An antibody Fv against a clostridial carboxymuconolactone decarboxylase-like protein

The starting design was an antibody Fv set against a largely helical surface of a carboxymuconolactone decarboxylase-like domain-containing protein from Clostridia. All structures and changes in binding described here were predicted, not measured.

Target: MDFKEMMENFKKENGEIPKPLELLGQLDESLVVNHMTDMMFTYSKEAIPQKYKVLIALSAAIALGSQPCILNYTMRAKMAGASVQEIMEAFAIAKFSKAGTTLSSSLPALEWLVNNK

Starting design: VH: QVQLKESGPGLVAPSQSLSITCTVSGFELKYYSIHWVRQPPGKGLEWLGVILTDGSTYYNSALMSRLSINRDNSKSQVFLKLNSLQTDDTAIYYCARPPLFFKNSLPYWGQGTLVTVSA VL: DIQMTQSPASLSASVGETVTITCRASENIEVTLAWYQHKQGKSPQLLVYNAEFLAEGVPSRFSGSGSGTQFSLKINSLQPEDFGSYYCQHEEDHRFTFGGGTKLEIK

Here is the predicted structure of the unmutated complex.
Amino acid sequence: MDFKEMMENFKKENGEIPKPLELLGQLDESLVVNHMTDMMFTYSKEAIPQKYKVLIALSAAIALGSQPCILNYTMRAKMAGASVQEIMEAFAIAKFSKAGTTLSSSLPALEWLVNNK
Amino acid sequence: QVQLKESGPGLVAPSQSLSITCTVSGFELKYYSIHWVRQPPGKGLEWLGVILTDGSTYYNSALMSRLSINRDNSKSQVFLKLNSLQTDDTAIYYCARPPLFFKNSLPYWGQGTLVTVSA
Amino acid sequence: DIQMTQSPASLSASVGETVTITCRASENIEVTLAWYQHKQGKSPQLLVYNAEFLAEGVPSRFSGSGSGTQFSLKINSLQPEDFGSYYCQHEEDHRFTFGGGTKLEIK
């Protein structure tokens, strides 16, 4: 599938093309084609129901701190049939996972303090 | 442009087998599941089955002993086979595709092909 | 096996009226329900997915609602092109189940 066909199909199913992809396409269409191919491969997998696949993507976006992705995946989770309660649990899990990262990243400081009382 | 088109035999005798081909264009078949649905004359829509991207199939329990669905991604084709035909298998047969992201509904349909099972 | 029961089986109404078609699931299906319009000689058309979200290009006079076991499709201000058959549909584990249909006719 070529660049033009991919962009047309993306618009039909998702609305407007995200600005980063639009600008990247003006500079190097092949990077967009590879990105979109990976997206189709990723979302063609069928072991995890789509509702939970979107909730996983949402949790990852929260942990990475990407505001546009958090909003987009929250909306898509609702469209995939997730309840507000299910979405809030995804937020809670991502928030706690990030808290755990903060703790583990502090390990050298905690070790130094223990050893230098 | 997403398109699906069914091609079938039109008229088939009872006890024979029905084969219908769904040819798709405007998308890469290997990333999508394809469903089959039929409508007997004067009756409602009846789901027949689905073939997933990995080739796994799920069938209507009432028909599963007679029904098989296969795909050939390189030809952009999906095949329906129904064995041991009866006259009540007369119907318009459709293939349909879900969206990539919301796979619990069918926004894309072929035009349908009428199959008549008659002596 | 989850069964989908639509009511009424047929309905007569005039242009400009508001109608409601219902679909009952034999078990709790949360919000996993779609609505289709099917006119004779045409392919089915998706109207609503996941109980309440309108498909692309569907007029706003259509609306879906419900959760659990009771679902409704409401058509405000009927137009001549709205007469035809309507089906609800549920999905579970890749398997689809259609309701028996509701035929909407001009009074």

Binder residues carry H: or L: for the heavy or light chain and are numbered sequentially along each; target residues have no prefix. CDR-H3 lay in the middle of the site, with H:R97 salt-bridged to E13 and H:L100, H:F101 and H:F102 spread over M39, M40, Y43, R76, M79 and A80. CDR-H1 reached N9 and the helix bearing M40, CDR-H2 met the loop residue E46, and the light chain rested around M79 and G81.

The first variant, H:G26→S in CDR-H1, left predicted affinity about unchanged. Glycine and serine both hydrogen-bonded to N9 through the backbone, which needs no particular side chain. The starting design remained the best design so far.

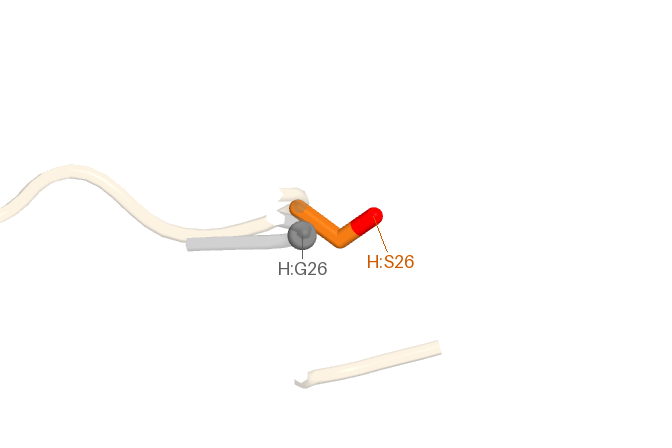
H:G26→S, with no target residue near enough to draw; in close-ups the old side chain is gray, the new one orange and target residues blue. These views use one predicted model apiece and draw its polar contacts as dashes; the text counts only contacts that most of the models share.

H:T53→H in CDR-H2 was predicted to be tolerated, without gain, and was not kept. Threonine had hydrogen-bonded to the S44 backbone and, through both side chain and backbone, to E46. Histidine kept the S44 bond but only packed against K45 and E46. H:S33 and H:K103 picked up polar contacts with E46, perhaps compensating.

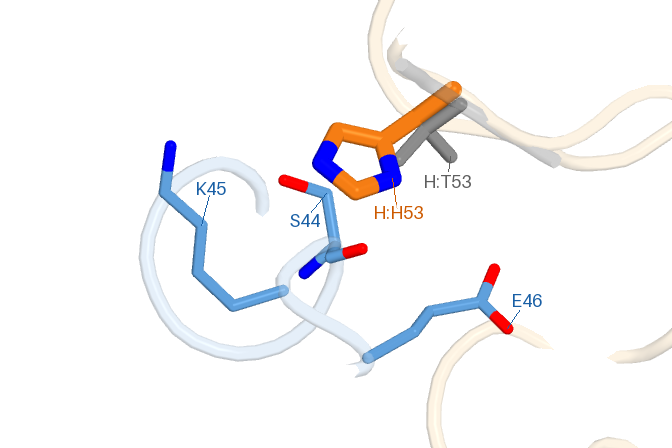
H:T53→H with target S44, K45 and E46.

With L:F53→Q in CDR-L2, predicted binding stayed level, and the replacement was dropped. The ring had lain against M79, whereas glutamine found no lasting partner. L:Y49 and L:N50 also let go of M79, and L:E30 switched its salt bridge from K51 to K78.

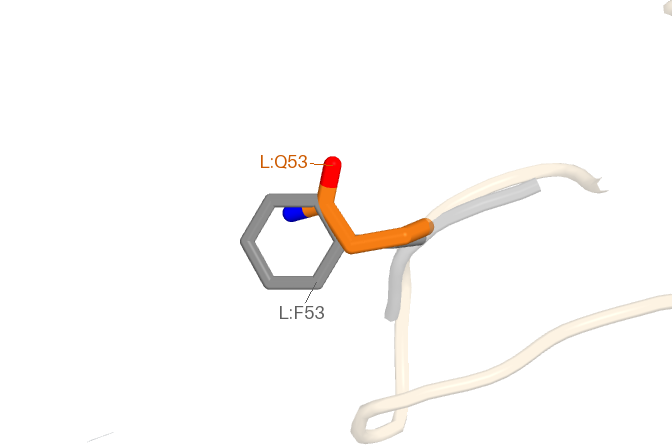
L:F53→Q, with the old binder overlaid on the new pose and no target residue near enough to draw.

A variant combining H:Y32→L in CDR-H1 with H:L100→N, H:F101→I and H:Y108→V in CDR-H3 was a poorer predicted binder. Asparagine gained a hydrogen bond to the M40 backbone but lacked leucine's packing on Y43. Isoleucine still covered M39 and Y43 but fell short of N14 and R76. Both tyrosines had only grazed E13, and their replacements made little or no contact. Thinner central packing is a plausible cause, though no single replacement can be blamed.

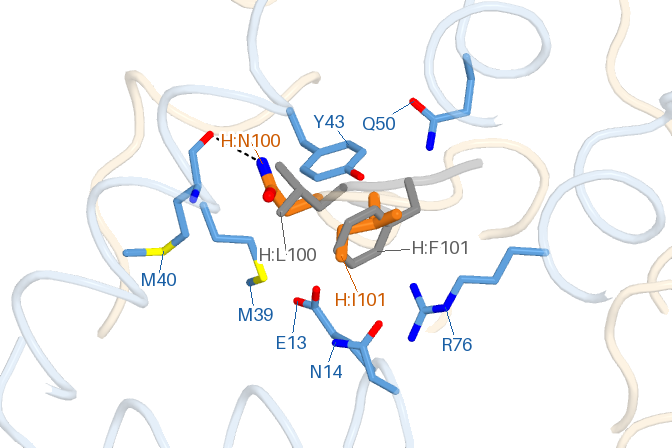
H:F101→I and H:L100→N with target E13, N14, M39, M40, Y43, Q50 and R76.

H:G26→Y was predicted to bind about as tightly as the starting design, which stayed in place. The backbone bond to N9 survived and the ring added no steady contact, suggesting room here for a large side chain but little use for one.

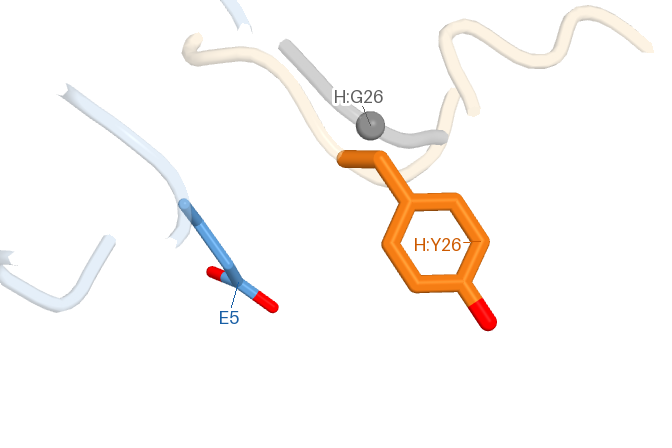
H:G26→Y with target E5.

L:F53→V made no clear difference to predicted affinity and was set aside. Like glutamine, valine lost M79, as did L:Y49 and L:N50, while H:Y108 gained contacts with K12 and E13. The light chain's hold on M79 seemed dispensable, or at least exchangeable for contacts elsewhere.

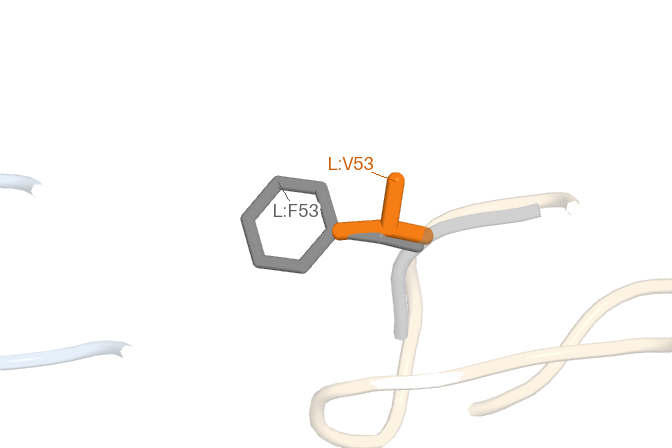
L:F53→V, with the old binder overlaid on the new pose and no target residue near enough to draw.

In CDR-H3, H:F102→M was predicted to be tolerated but no better, so it was not retained. The flexible, nonpolar methionine kept phenylalanine's packing on M79 and A80 and traded R76 for Q50. An aromatic ring was apparently not required.

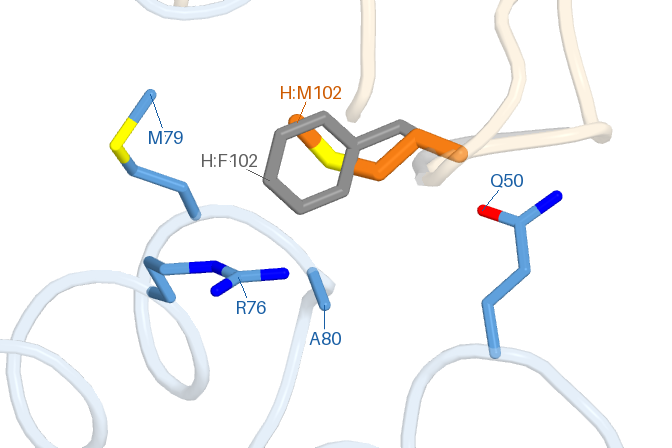
H:F102→M with target Q50, R76, M79 and A80.

Predicted affinity decreased with H:Y108→K, at the end of CDR-H3. Tyrosine had only brushed E13, and lysine made no stable target contact despite its complementary charge. So small a change in contacts does not explain the loss.

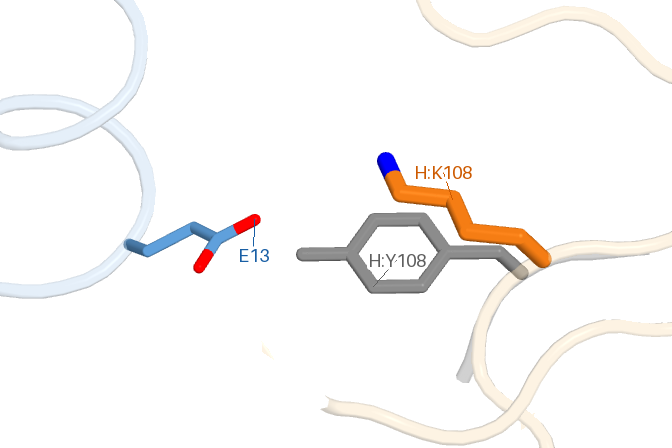
H:Y108→K with target E13.

H:L100→Y was predicted to be damaging. Leucine had packed on M40 and Y43; tyrosine kept Y43 and the backbone bond to E13, but moved from M40 to M39 and hydrogen-bonded to N14. H:T53 also lost its bonds to E46. The larger, more polar ring may have fitted this hydrophobic patch less well.

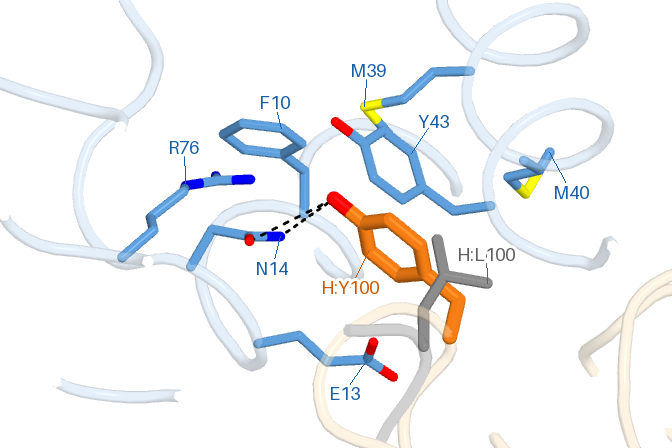
H:L100→Y with target F10, E13, N14, M39, M40, Y43 and R76.

Predicted affinity increased with H:P99→K in CDR-H3, and this variant became the best design so far. Proline had scarcely reached E13, whereas lysine packed against it and hydrogen-bonded to its backbone. E13 lies near the end of a helix, where backbone carbonyls are often free to accept a donor, and this probably suited lysine. The gain came even though H:F102 lost R76 and L:Y49 lost M79.

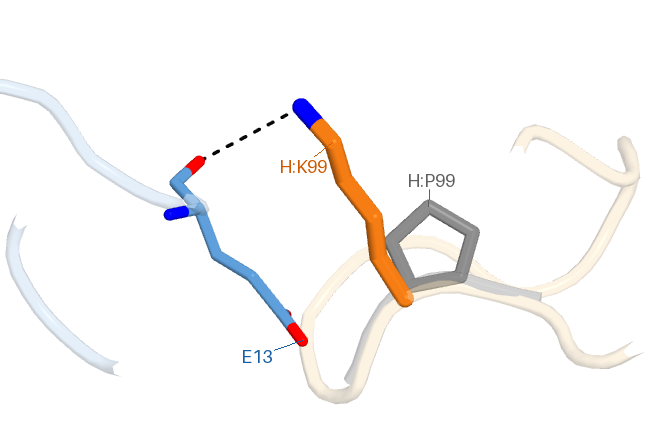
H:P99→K with target E13.

Added to that design, H:F102→I was predicted to bind more tightly still and was carried forward. Phenylalanine had by then packed on M79 and A80, and isoleucine kept only A80. The contacts do not account for the improvement, although a compact, branched side chain might sit more comfortably in the loop.

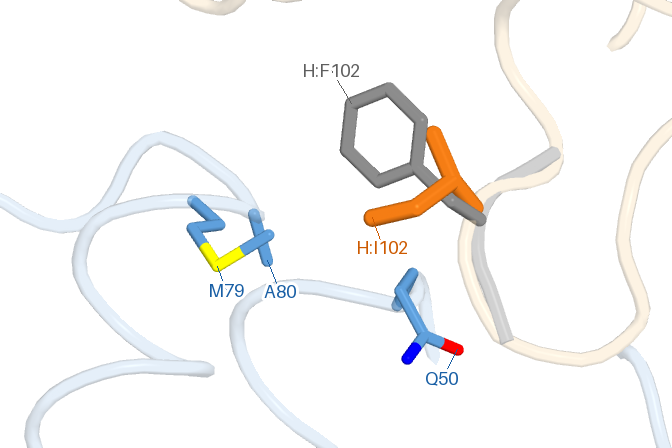
H:F102→I with target Q50, M79 and A80.

H:Y31→I in CDR-H1 was predicted to bind more weakly than the best design so far. Tyrosine had spanned M40, F41 and S44, but isoleucine missed F41, and H:L100 lost its backbone bond to E13. Covering this helical face probably calls for the reach of a ring.

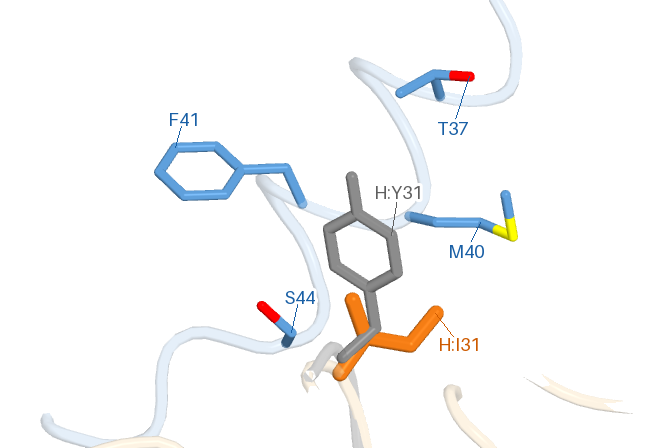
H:Y31→I with target T37, M40, F41 and S44.

Together, H:G26→S, H:L52→G, H:P107→A and L:T32→N were predicted to be advantageous, and all four entered the best design so far. Serine kept the backbone bond to N9, and glycine in CDR-H2 gave up most of leucine's packing on E46. H:107 in CDR-H3 and L:32 in CDR-L1 had no steady target contact before or after, while H:K103 gained packing on Q50. The contacts offer no clear explanation and no one replacement can be credited; the serine alone had earlier been neutral.

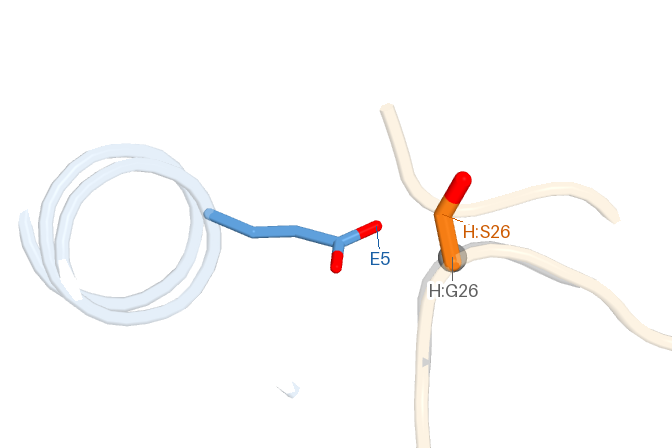
H:G26→S with target E5.

H:F27→Y in CDR-H1 gave a poorer predicted binder and was discarded. Either ring made only glancing contact with M1, but the bonds from H:S26 to N9 and from H:Y108 to E13 disappeared. The added hydroxyl may have disturbed how the loop sat.

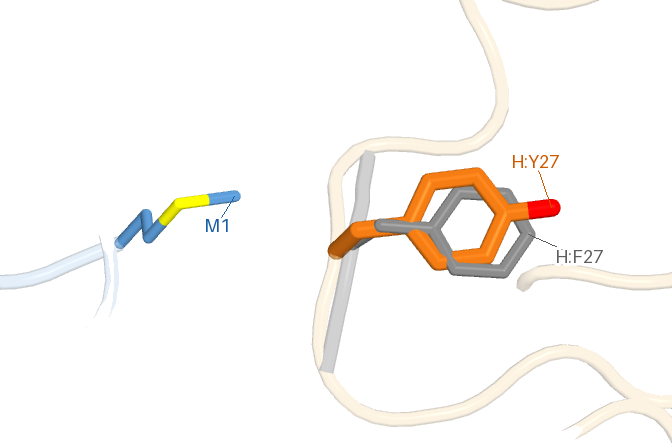
H:F27→Y with target M1.

With H:T53→K, predicted affinity decreased sharply. Lysine packed on S44 and E46 and kept the backbone bond to E46, but lost threonine's side-chain bonds to both residues and formed no salt bridge. Since the tolerated histidine had preserved the bond to the S44 backbone, that may be the more important one, although histidine was tried in an earlier design.

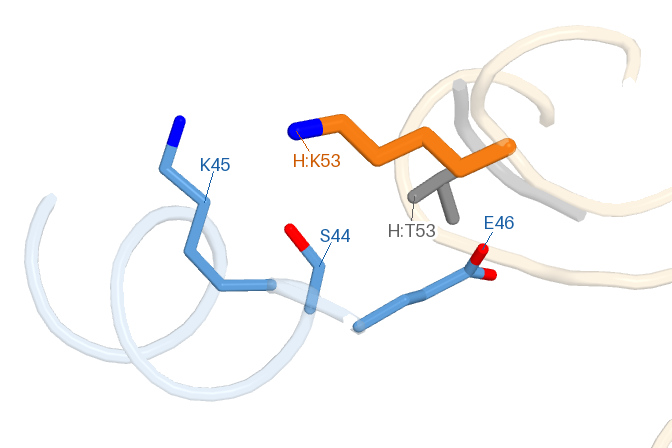
H:T53→K with target S44, K45 and E46.

The best design overall carried H:G26→S, H:L52→G, H:P99→K, H:F102→I, H:P107→A and L:T32→N. It was predicted to bind far more tightly than the starting design, with a confidently modelled interface.

Final design: VH: QVQLKESGPGLVAPSQSLSITCTVSSFELKYYSIHWVRQPPGKGLEWLGVIGTDGSTYYNSALMSRLSINRDNSKSQVFLKLNSLQTDDTAIYYCARPKLFIKNSLAYWGQGTLVTVSA VL: DIQMTQSPASLSASVGETVTITCRASENIEVNLAWYQHKQGKSPQLLVYNAEFLAEGVPSRFSGSGSGTQFSLKINSLQPEDFGSYYCQHEEDHRFTFGGGTKLEIK

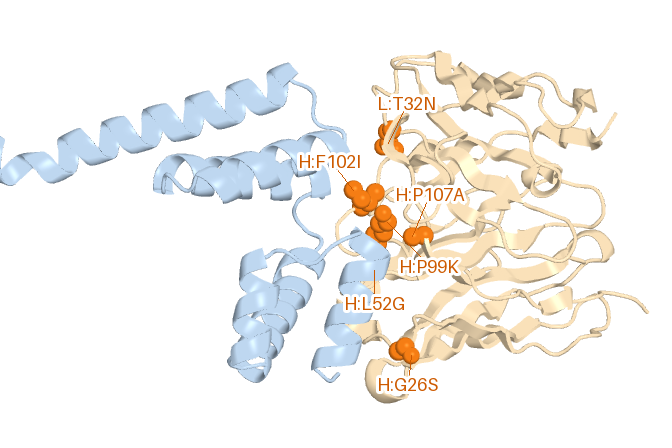
The whole final complex, with the target pale blue, the binder pale orange and side chains that differ from the start as orange spheres.

For this target, the predictions favor a nonpolar center edged with well-placed hydrogen bonds. CDR-H3 carries most of the interface, with leucine at H:100 over M40 and Y43, phenylalanine at H:101 reaching from M39 to R76 (changed only in combination), and a compact hydrophobe at H:102 against A80. Around E13 they favor lysine at H:99, alongside the untested H:R97 and tyrosine at H:108. They also favor an aromatic at H:31 that reaches F41 and a donor such as threonine at H:53 for the S44 backbone, while H:26 and L:53 are permissive. They disfavor tyrosine at H:100 or H:27, isoleucine at H:31, and lysine at H:53 or H:108, where a nearby glutamate was not enough to make a positive charge useful.